The target was a YqgF/RNase H-like domain-containing protein from Sporomusaceae.

Target sequence: MSQYIIAVDPGREKCGIAVVESNEDAVLQQVVETAYLVSCVRQLAEQYATLTVILGDGTAHKQAETELRGVQVGDKLLNVKLINEKHSTEEARHLYWKYNPPKGLKRLIPVSMQVPPEPVDGYVAIILAHRYLRGGRR

Starting minibinder: QPPMEKGIPLIKQEDGSYALVPVKGLYKNFARFEEDGVVFWAPKDVSEEELKEIIKNNPDYEEVKKKVLQ

Co-folded model of the target and the binder:
């Protein structure tokens, strides 16, 4: 039976959110305004029957950590675990291009010289979830 | 690898209302509806009839719809 975890790439204005299965499949990813972070995570914790929230330790993580640790689902609090974000944006850009290859004439330009046309915060959240699943809590 | 698409998740607020926030995302295990040419994702306990009431009663819906359809 699959288990799910929620991962968050915190930000001052926008947050990346992902839900990832224990087999590393991403079943949800999105970028939302930070004002909706708590309500989104509460809804996802309910929908996927999980309390596990992996939170990146980036610049804006302290506010998100405080808010998320206060969230109850039923009678239980979320289990917020910090994870290192070092190099996660670079990995997320690589992941973005894997799933969104350039089309047309842009195929002639190396992706290392292109900037993703969309925020990659959701892909960062997937990377954080993968780091947790592959390394556990260590 | 699941495809991302443009649409509007229904985000339940503390007061029981729903916020409509246009995104490009992936939503497995959510109910998926199409209304007015727009994709919606909602908790599985939301029916199509409830969806129509939620969007009808949301004052931001027409503005959000324009952003998704552009």
């Amino acid at each position: 039976m699959s288990q799910y975890i929620i991962a968050v790439d915190p930000g001052r204005e926008k947050c990346g959110i992902a839900v990832v299965e224990s087999n590393e499949d991403a079943v949800l990813q999105q970028v939302v305004e930070t004002a909706y972070l708590v309500s989104c995570v509460r809804q996802l914790a309910e929908q996927y029957a999980t309390l596990t929230v992996i939170l990146g330790d980036g610049t804006a993580h302290k506010q998100a950590e405080t808010e998320l640790r206060g969230v109850q689902v039923g009678d239980k609090l979320l289990n917020v675990k910090l994870i290192n974000e070092k190099h996660s944006t670079e990995e997320a850009r690589h992941l973005y291009w894997k799933y969104n290859p350039p089309k047309g004439l842009k195929r002639l330009i190396p992706v290392s010289m292109q900037v993703p046309p969309e925020p990659v915060d959701g892909y960062v959240a997937i990377i954080l979830a993968h780091r947790y699943l592959r390394g556990g809590r260590r | 690898q699941p495809p991302m698409e443009k649409g509007i998740p229904l985000i339940k607020q503390e007061d029981g209302s729903y916020a409509l926030v246009p995104v490009k995302g992936l939503y497995k295990n959510f109910a998926r509806f199409e209304e007015d040419g727009v994709v919606f994702w909602a908790p599985k306990d939301v029916s199509e009839e409830e969806l129509k009431e939620i969007i009808k009663n949301n004052p931001d819906y027409e503005e959000v719809k324009k952003k998704v359809l552009q």

All structures and binding outcomes here were computed, not measured.

Round 1 was K24Y, which was predicted to be affinity-enhancing. Lys24, on the binder's second strand, had formed a salt bridge with target Glu118. Tyr24 hydrogen-bonded to that glutamate instead, packed against target Val31, Glu118 and Pro119, and made a backbone hydrogen bond with Val31. Binder Gln1 also gained a hydrogen bond to target Tyr123. The ring probably helped seat the strand while keeping a polar link to Glu118. This variant became the incumbent.

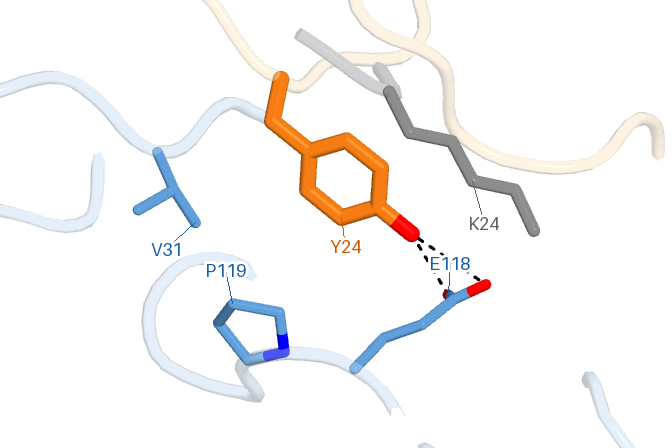
K24Y with the old side chain in gray, the new one in orange, and target Val31, Glu118 and Pro119 in blue. In every panel, a dashed line is a polar contact in that particular model; the text goes by what most predictions agree on, which may be fewer bonds.

In round 2, the V21W variant was modelled as a far weaker binder than the incumbent. Val21, also on the second strand, had rested against target Tyr36 and Cys40. Tryptophan reached Ser39 and Gln43 of the same helix as well, but binder Ala19 lost its backbone hydrogen bond to Gln43. The indole may have been too bulky to let the strand lie properly.

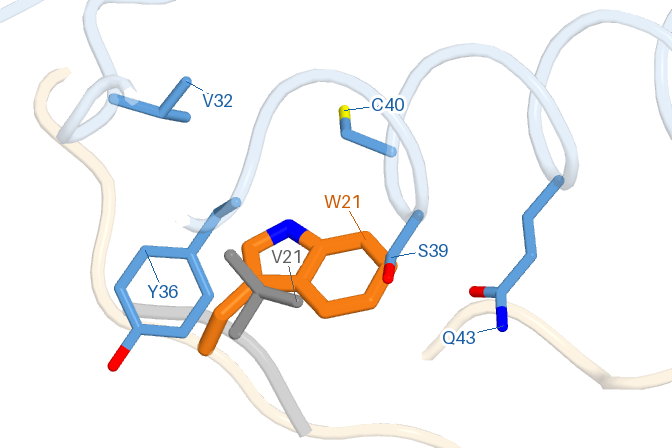
V21W beside target Val32, Tyr36, Ser39, Cys40 and Gln43.

Predicted affinity after M4F+L26P, in round 3, stood far below the incumbent's. Loop residue Met4 of the binder had touched target Gln29 and Gln30, whereas Phe4, in a shifted pose, spread over a patch including Leu28, Tyr99 and Tyr123. Binder Leu26 had paired its backbone with target Gln29, and proline, which has no amide hydrogen, lost that bond. Broken strand pairing was a plausible cause, though this round did not separate the mutations.

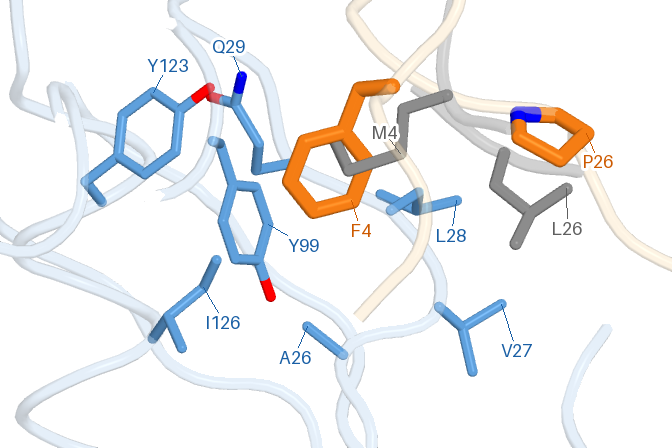
M4F+L26P near target Val27, Leu28, Gln29, Tyr99 and Tyr123, with the old binder laid onto the new pose.

Round 4, Y24Q, was classed as strongly affinity-reducing in the prediction. Binder Tyr24 had covered target Val31, Glu118 and Pro119, and with glutamine there the binder could not be placed reliably. Glutamine can hydrogen-bond, but it offers neither tyrosine's flat ring nor the original lysine's charge, which may be why it served so poorly beside Glu118.

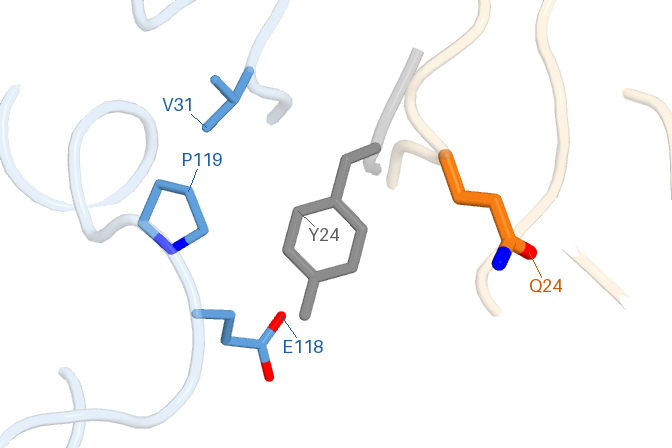
Y24Q with target Val31, Glu118 and Pro119.

The M4V+L20F variant of round 5 was predicted to bind much more weakly than the incumbent. Binder Met4 had lain against target Gln29 and Gln30, while Leu20 on the second strand had no consistent partner. No dependable complex emerged, so there were no new contacts to explain the loss.

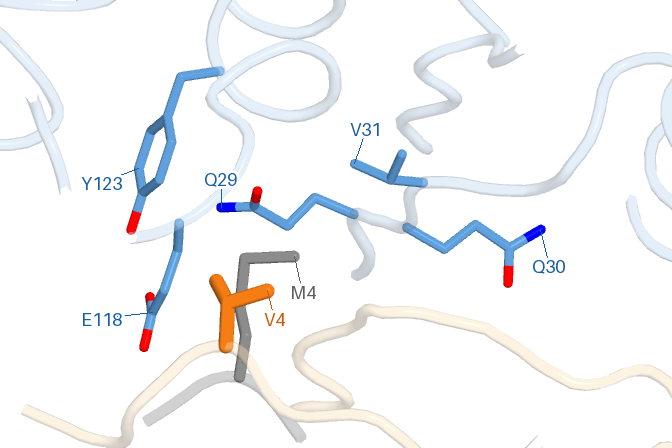
M4V with target Gln29, Gln30, Val31, Glu118 and Tyr123.

In round 6, I11M+V23K put computed affinity far below that of the incumbent. Ile11, on the binder's first strand, had contacted target Gln43 and Gln47, and Val23, on the second, had contacted target Gln30 and Val32. The variant's placement was uncertain. Both mutations removed β-branched residues, which suit strands, and either could have been responsible.

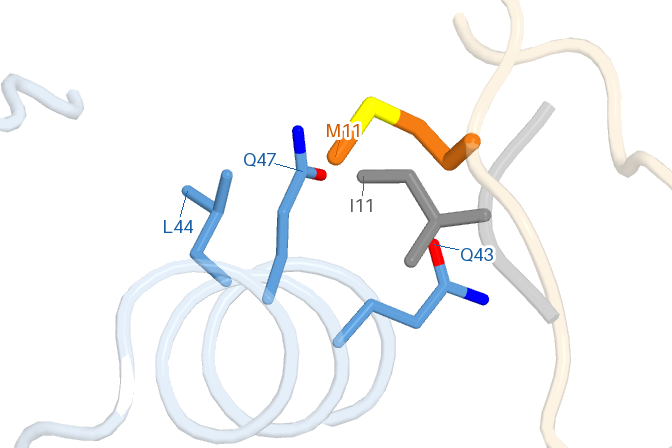
I11M beside target Gln43, Leu44 and Gln47.

Round 7 brought Q13E+P43L, a pair predicted to enhance affinity. Gln13, on the binder's first strand, had only grazed target Gln43 and Glu46. Glu13 formed a salt bridge with target Arg42 and a hydrogen bond to Gln43, although it sat near the like charge of Glu46. In a binder loop, Leu43 reached target Gln47, where proline had made no lasting contact. Both mutations added contacts with the target helix, so neither earned sole credit, and both were carried forward.

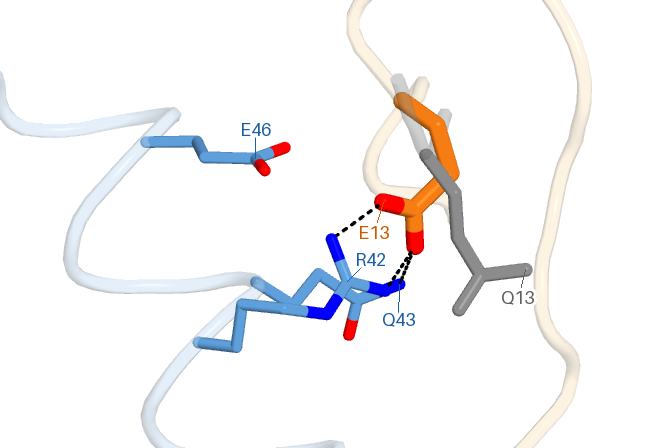
Q13E with target Arg42, Gln43 and Glu46.

Round 8's Q1M+K67Y variant was a much weaker binder than the new incumbent in the model. Binder Met1 still touched target Tyr99 but lacked glutamine's hydrogen bond to Tyr123. Lys67, on the binder's second helix, had made a salt bridge with target Glu33 and both packed against and hydrogen-bonded to Tyr36. Tyr67 kept a hydrogen bond and packing with Glu33 alone. The lost polar interactions probably mattered, but their shares were unclear.

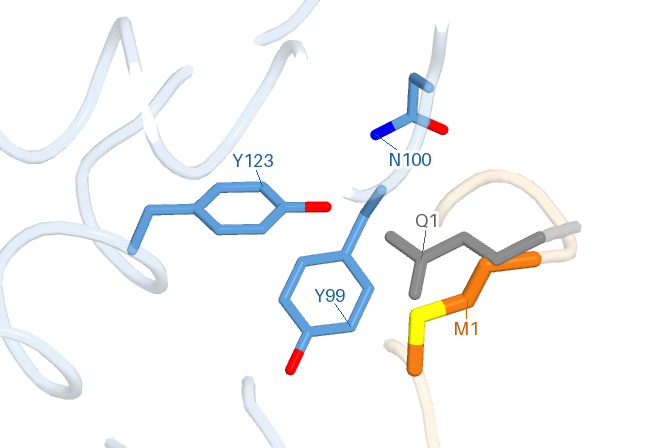
Q1M near target Tyr99, Asn100 and Tyr123.

Expected affinity after V23Y+L26G, in round 9, fell far short of the incumbent's. Binder Val23 had sat against target Gln30 and Val32, and Leu26 had paired with the backbone of target Gln29. The variant had no trustworthy pose. Crowding from tyrosine or extra flexibility from glycine could each have unsettled the second strand.

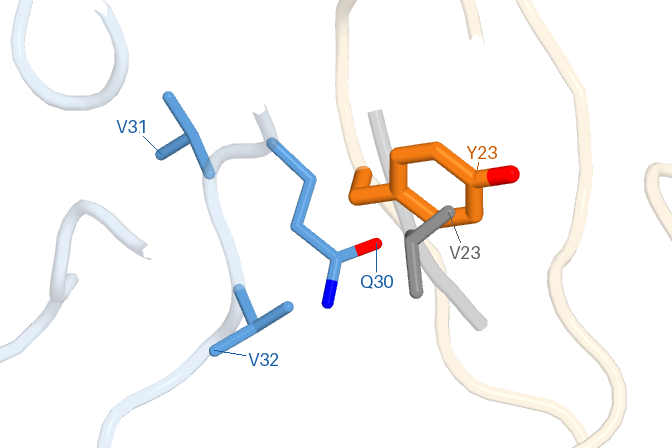
V23Y with target Gln30, Val31 and Val32.

For round 10, E13L+Y27L, the prediction was a large reduction in affinity. Binder Leu13 gave up the salt bridge with target Arg42 and the hydrogen bond to Gln43. On the binder's second strand, Leu27 kept tyrosine's packing against target Leu28 but lost its hydrogen bond to Gln30. Binder Tyr24 also stopped packing against target Val31. Leucine could not reproduce the polar contacts at either site, which likely contributed.

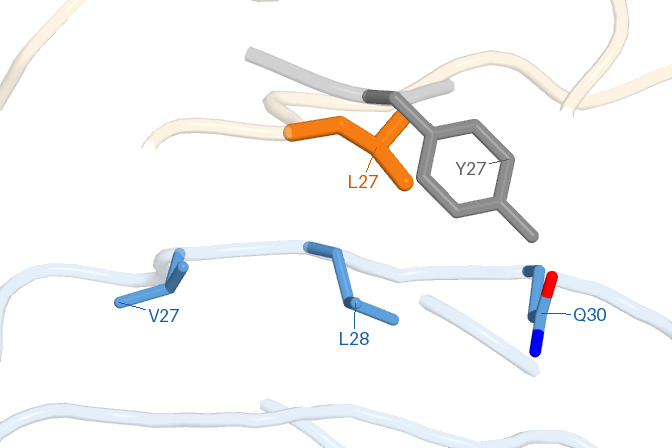
Y27L beside target Val27, Leu28 and Gln30.

In round 11, the V23H+Y24N variant was computed to be a far weaker binder. The original binder pair had covered target Gln30, Val31, Val32 and Pro119, with Tyr24 bonded to the backbone of Val31. With polar replacements at both positions, no convincing binding mode was found. This echoed Y24Q, although the histidine may have done harm too.

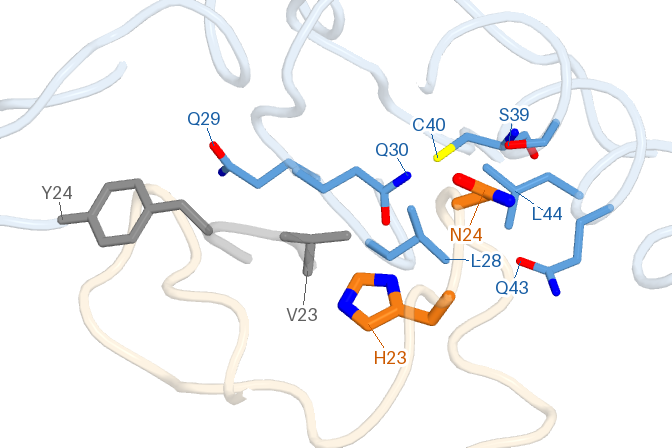
V23H+Y24N laid onto the earlier design's pose, with target Leu28, Gln29, Gln30, Cys40 and Gln43.

Modelled affinity after V23M alone, in round 12, stood far below the incumbent's. Binder Met23 touched target Gln30 and Val32 just as valine had, and binder Tyr27 even gained packing against Gln30. The contacts did not explain the drop. A preference for a compact, β-branched residue would fit this result and the lysine, tyrosine and histidine variants at the same position.

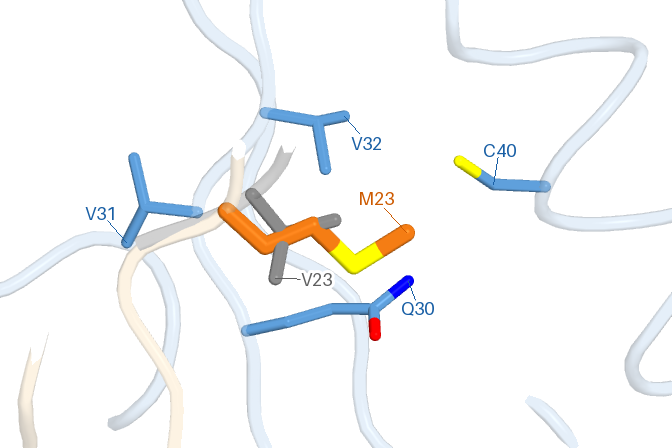
V23M with target Gln30, Val31, Val32 and Cys40.

Round 13 was A19G+K28R, predicted to be sharply affinity-reducing. The backbone of binder Ala19 had hydrogen-bonded to target Gln43, while binder loop residue Lys28 had leaned on target Val27 and paired with its backbone. Glycine and arginine can make such bonds in principle, yet the complex could not be modelled with confidence. Glycine may have loosened the second strand, but the cause stayed unresolved.

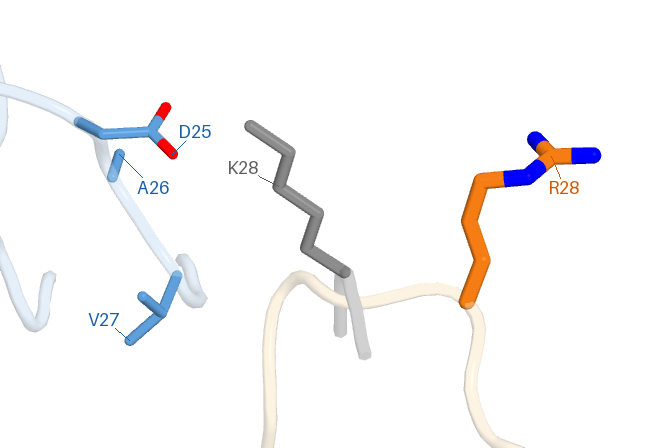
K28R laid onto the earlier design's pose, near target Asp25, Ala26 and Val27.

The P9Y+N29D variant of round 14 was predicted to be a stronger binder than the incumbent. Neither original residue had engaged the target consistently. Tyr9, on the binder's first strand, now packed against target Cys40 and hydrogen-bonded to Gln43, while binder loop residue Asp29 packed against and hydrogen-bonded to target Tyr48. Binder Leu10 gained a backbone hydrogen bond to target Gln43, and Ile11 settled against target Ser39 and Cys40. Binder Glu13 lost its bond to Gln43, but it and Glu14 were no longer close to target Glu46. A better-seated strand, less repulsion and the new loop contact could all have helped. Both mutations joined the incumbent.

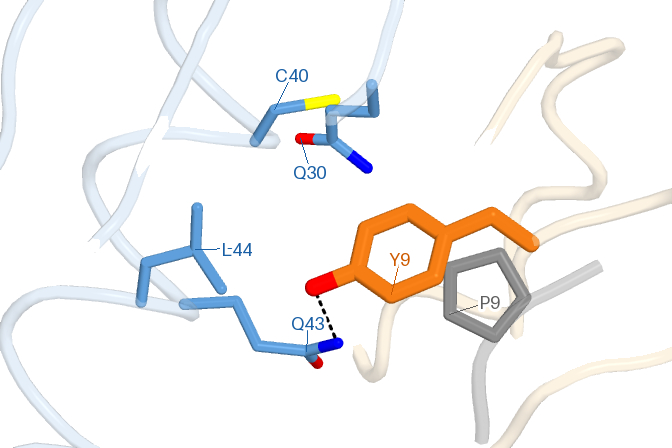
P9Y with target Gln30, Cys40, Gln43 and Leu44.

In round 15, predicted affinity after V21I+D29N stood below that of this incumbent. Binder Ile21 met target Tyr36 much as valine had, whereas restoring Asn29 removed the contacts with target Tyr48. The salt bridge from binder Glu13 to target Arg42 also disappeared. The contacts pointed toward position 29, without clearing the isoleucine.

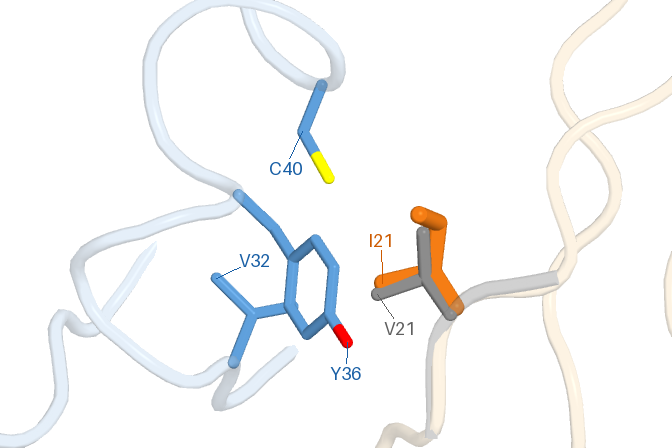
V21I beside target Val32, Tyr36 and Cys40.

Round 16 tested D29V alone, and its computed effect was strongly affinity-reducing. Valine lost aspartate's hydrogen bond and packing with target Tyr48, and neighbouring binder Phe30 came away from target Leu28 and Leu44. Since asparagine had not held Tyr48 either, the carboxylate, a good acceptor for a phenolic hydroxyl, seemed to be what steadied this loop.

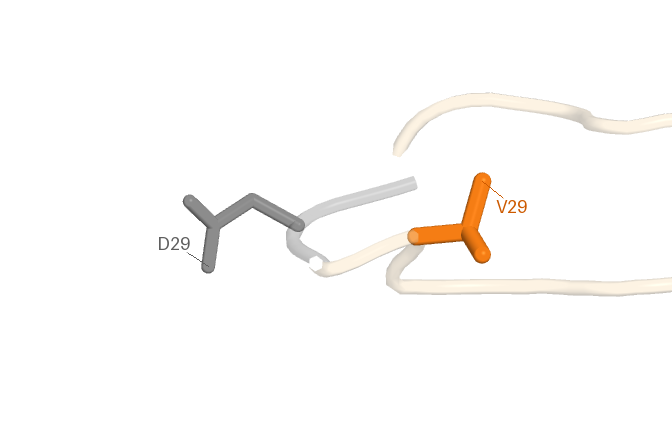
D29V with the old binder laid onto the new pose and no target residue near enough to draw.

In round 17, the E13K+Y27W variant was expected to bind far more weakly than the incumbent. Binder Lys13 lost the salt bridge with target Arg42, as one would anticipate from reversing the charge. Binder Trp27 still covered target Leu28 and Gln30 but lacked tyrosine's hydrogen bond to Gln30. As in round 10, these polar links vanished together, so their costs could not be separated.

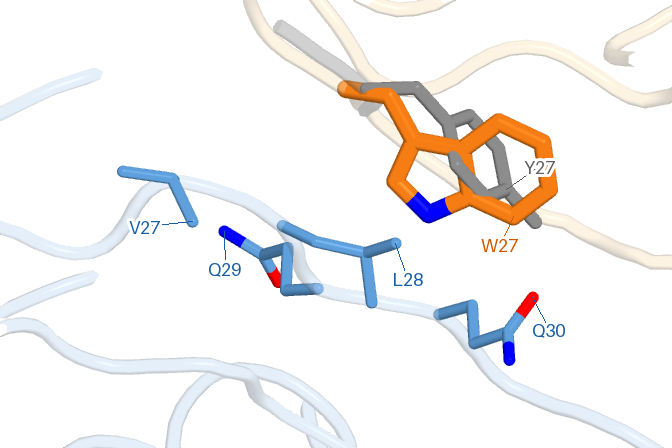
Y27W with target Val27, Leu28, Gln29 and Gln30.

L26P by itself, in round 18, left predicted affinity far below the incumbent's. Binder Pro26 touched target Leu28 but lost the backbone pairing with Gln29. The disruption spread, with binder Tyr27 releasing target Gln30 and binder Lys28 losing its hydrogen bond to the backbone of target Ala26. Proline was therefore damaging without M4F, most likely because it interrupted the pairing between the chains.

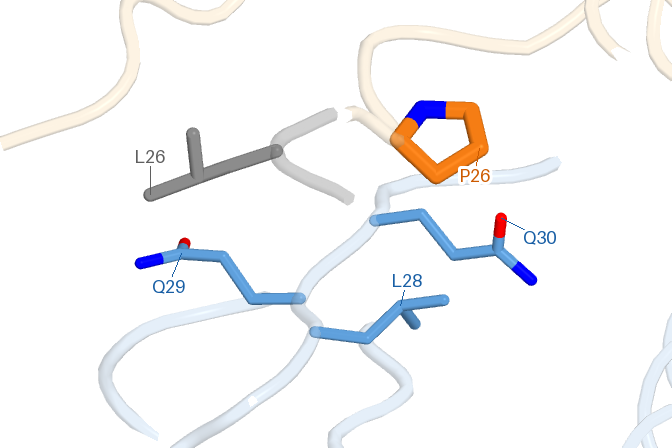
L26P beside target Leu28, Gln29 and Gln30.

Round 19, I11A+L43N, was modelled as heavily affinity-reducing. Binder Ile11 had packed against target Ser39, Cys40 and Gln43, and alanine only brushed Gln43. Binder Leu43 had also rested on target Gln43, while asparagine made just glancing contact with it and Gln47. Both mutations stripped nonpolar surface from the contact with the target helix, and either or both could account for the decline.

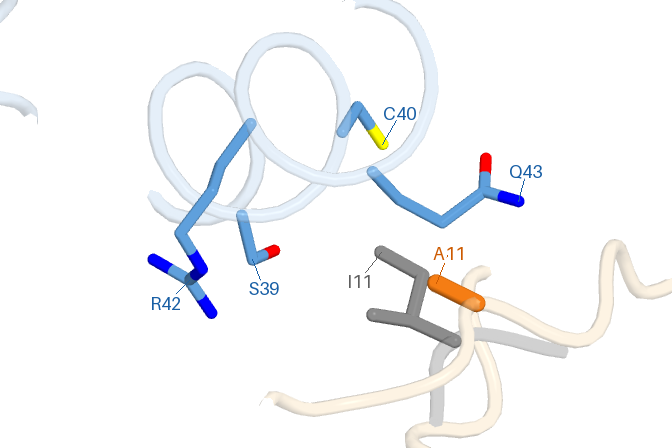
I11A with target Ser39, Cys40, Arg42 and Gln43.

The best design overall was the one from round 14, carrying P9Y+Q13E+K24Y+N29D+P43L. It had a confidently modelled interface and was predicted to bind far better than the starting design.

Final sequence: QPPMEKGIYLIKEEDGSYALVPVYGLYKDFARFEEDGVVFWALKDVSEEELKEIIKNNPDYEEVKKKVLQ

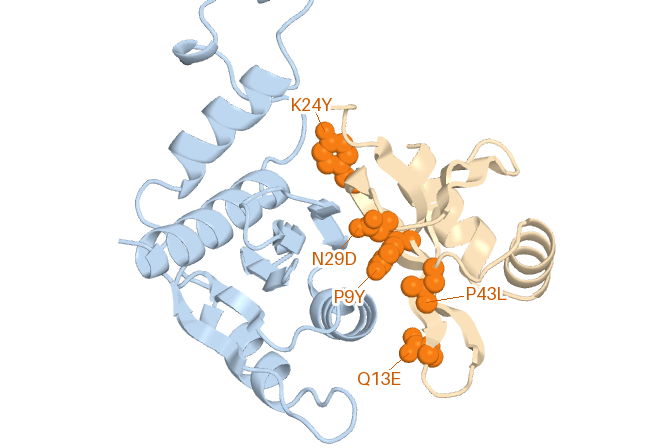
The whole final complex, with the target in pale blue, the binder in pale orange and the side chains that differ from the start as orange spheres.

Taken together, the predictions favored a binder that paired with the target's strand and also gripped the nearby helix. The pairing ran from the backbones of binder positions 24, 26 and 28 to target Val31, Gln29 and Val27. Around it, single mutations supported tyrosine at 24, lying over target Val31, Glu118 and Pro119, compact valines at 21 and 23, facing target Tyr36 and Val32, and aspartate at 29, facing target Tyr48 with binder Phe30 packed alongside.

The other preferences rested on paired mutations and were less certain. Along the target helix, they were tyrosine at binder position 9 for Cys40 and Gln43, sizeable aliphatic side chains at 11 and 43, and an acid at 13 for Arg42. Elsewhere, binder Tyr27 supplied a hydrogen bond to target Gln30, and binder Lys67 a countercharge to target Glu33.

The predictions argued most directly against proline at binder position 26, tryptophan at 21, methionine at 23, glutamine at 24 and valine at 29. They also tended to disfavor trading a hydrogen bond or salt bridge for nonpolar contact alone, and adding bulk where a small side chain already fitted.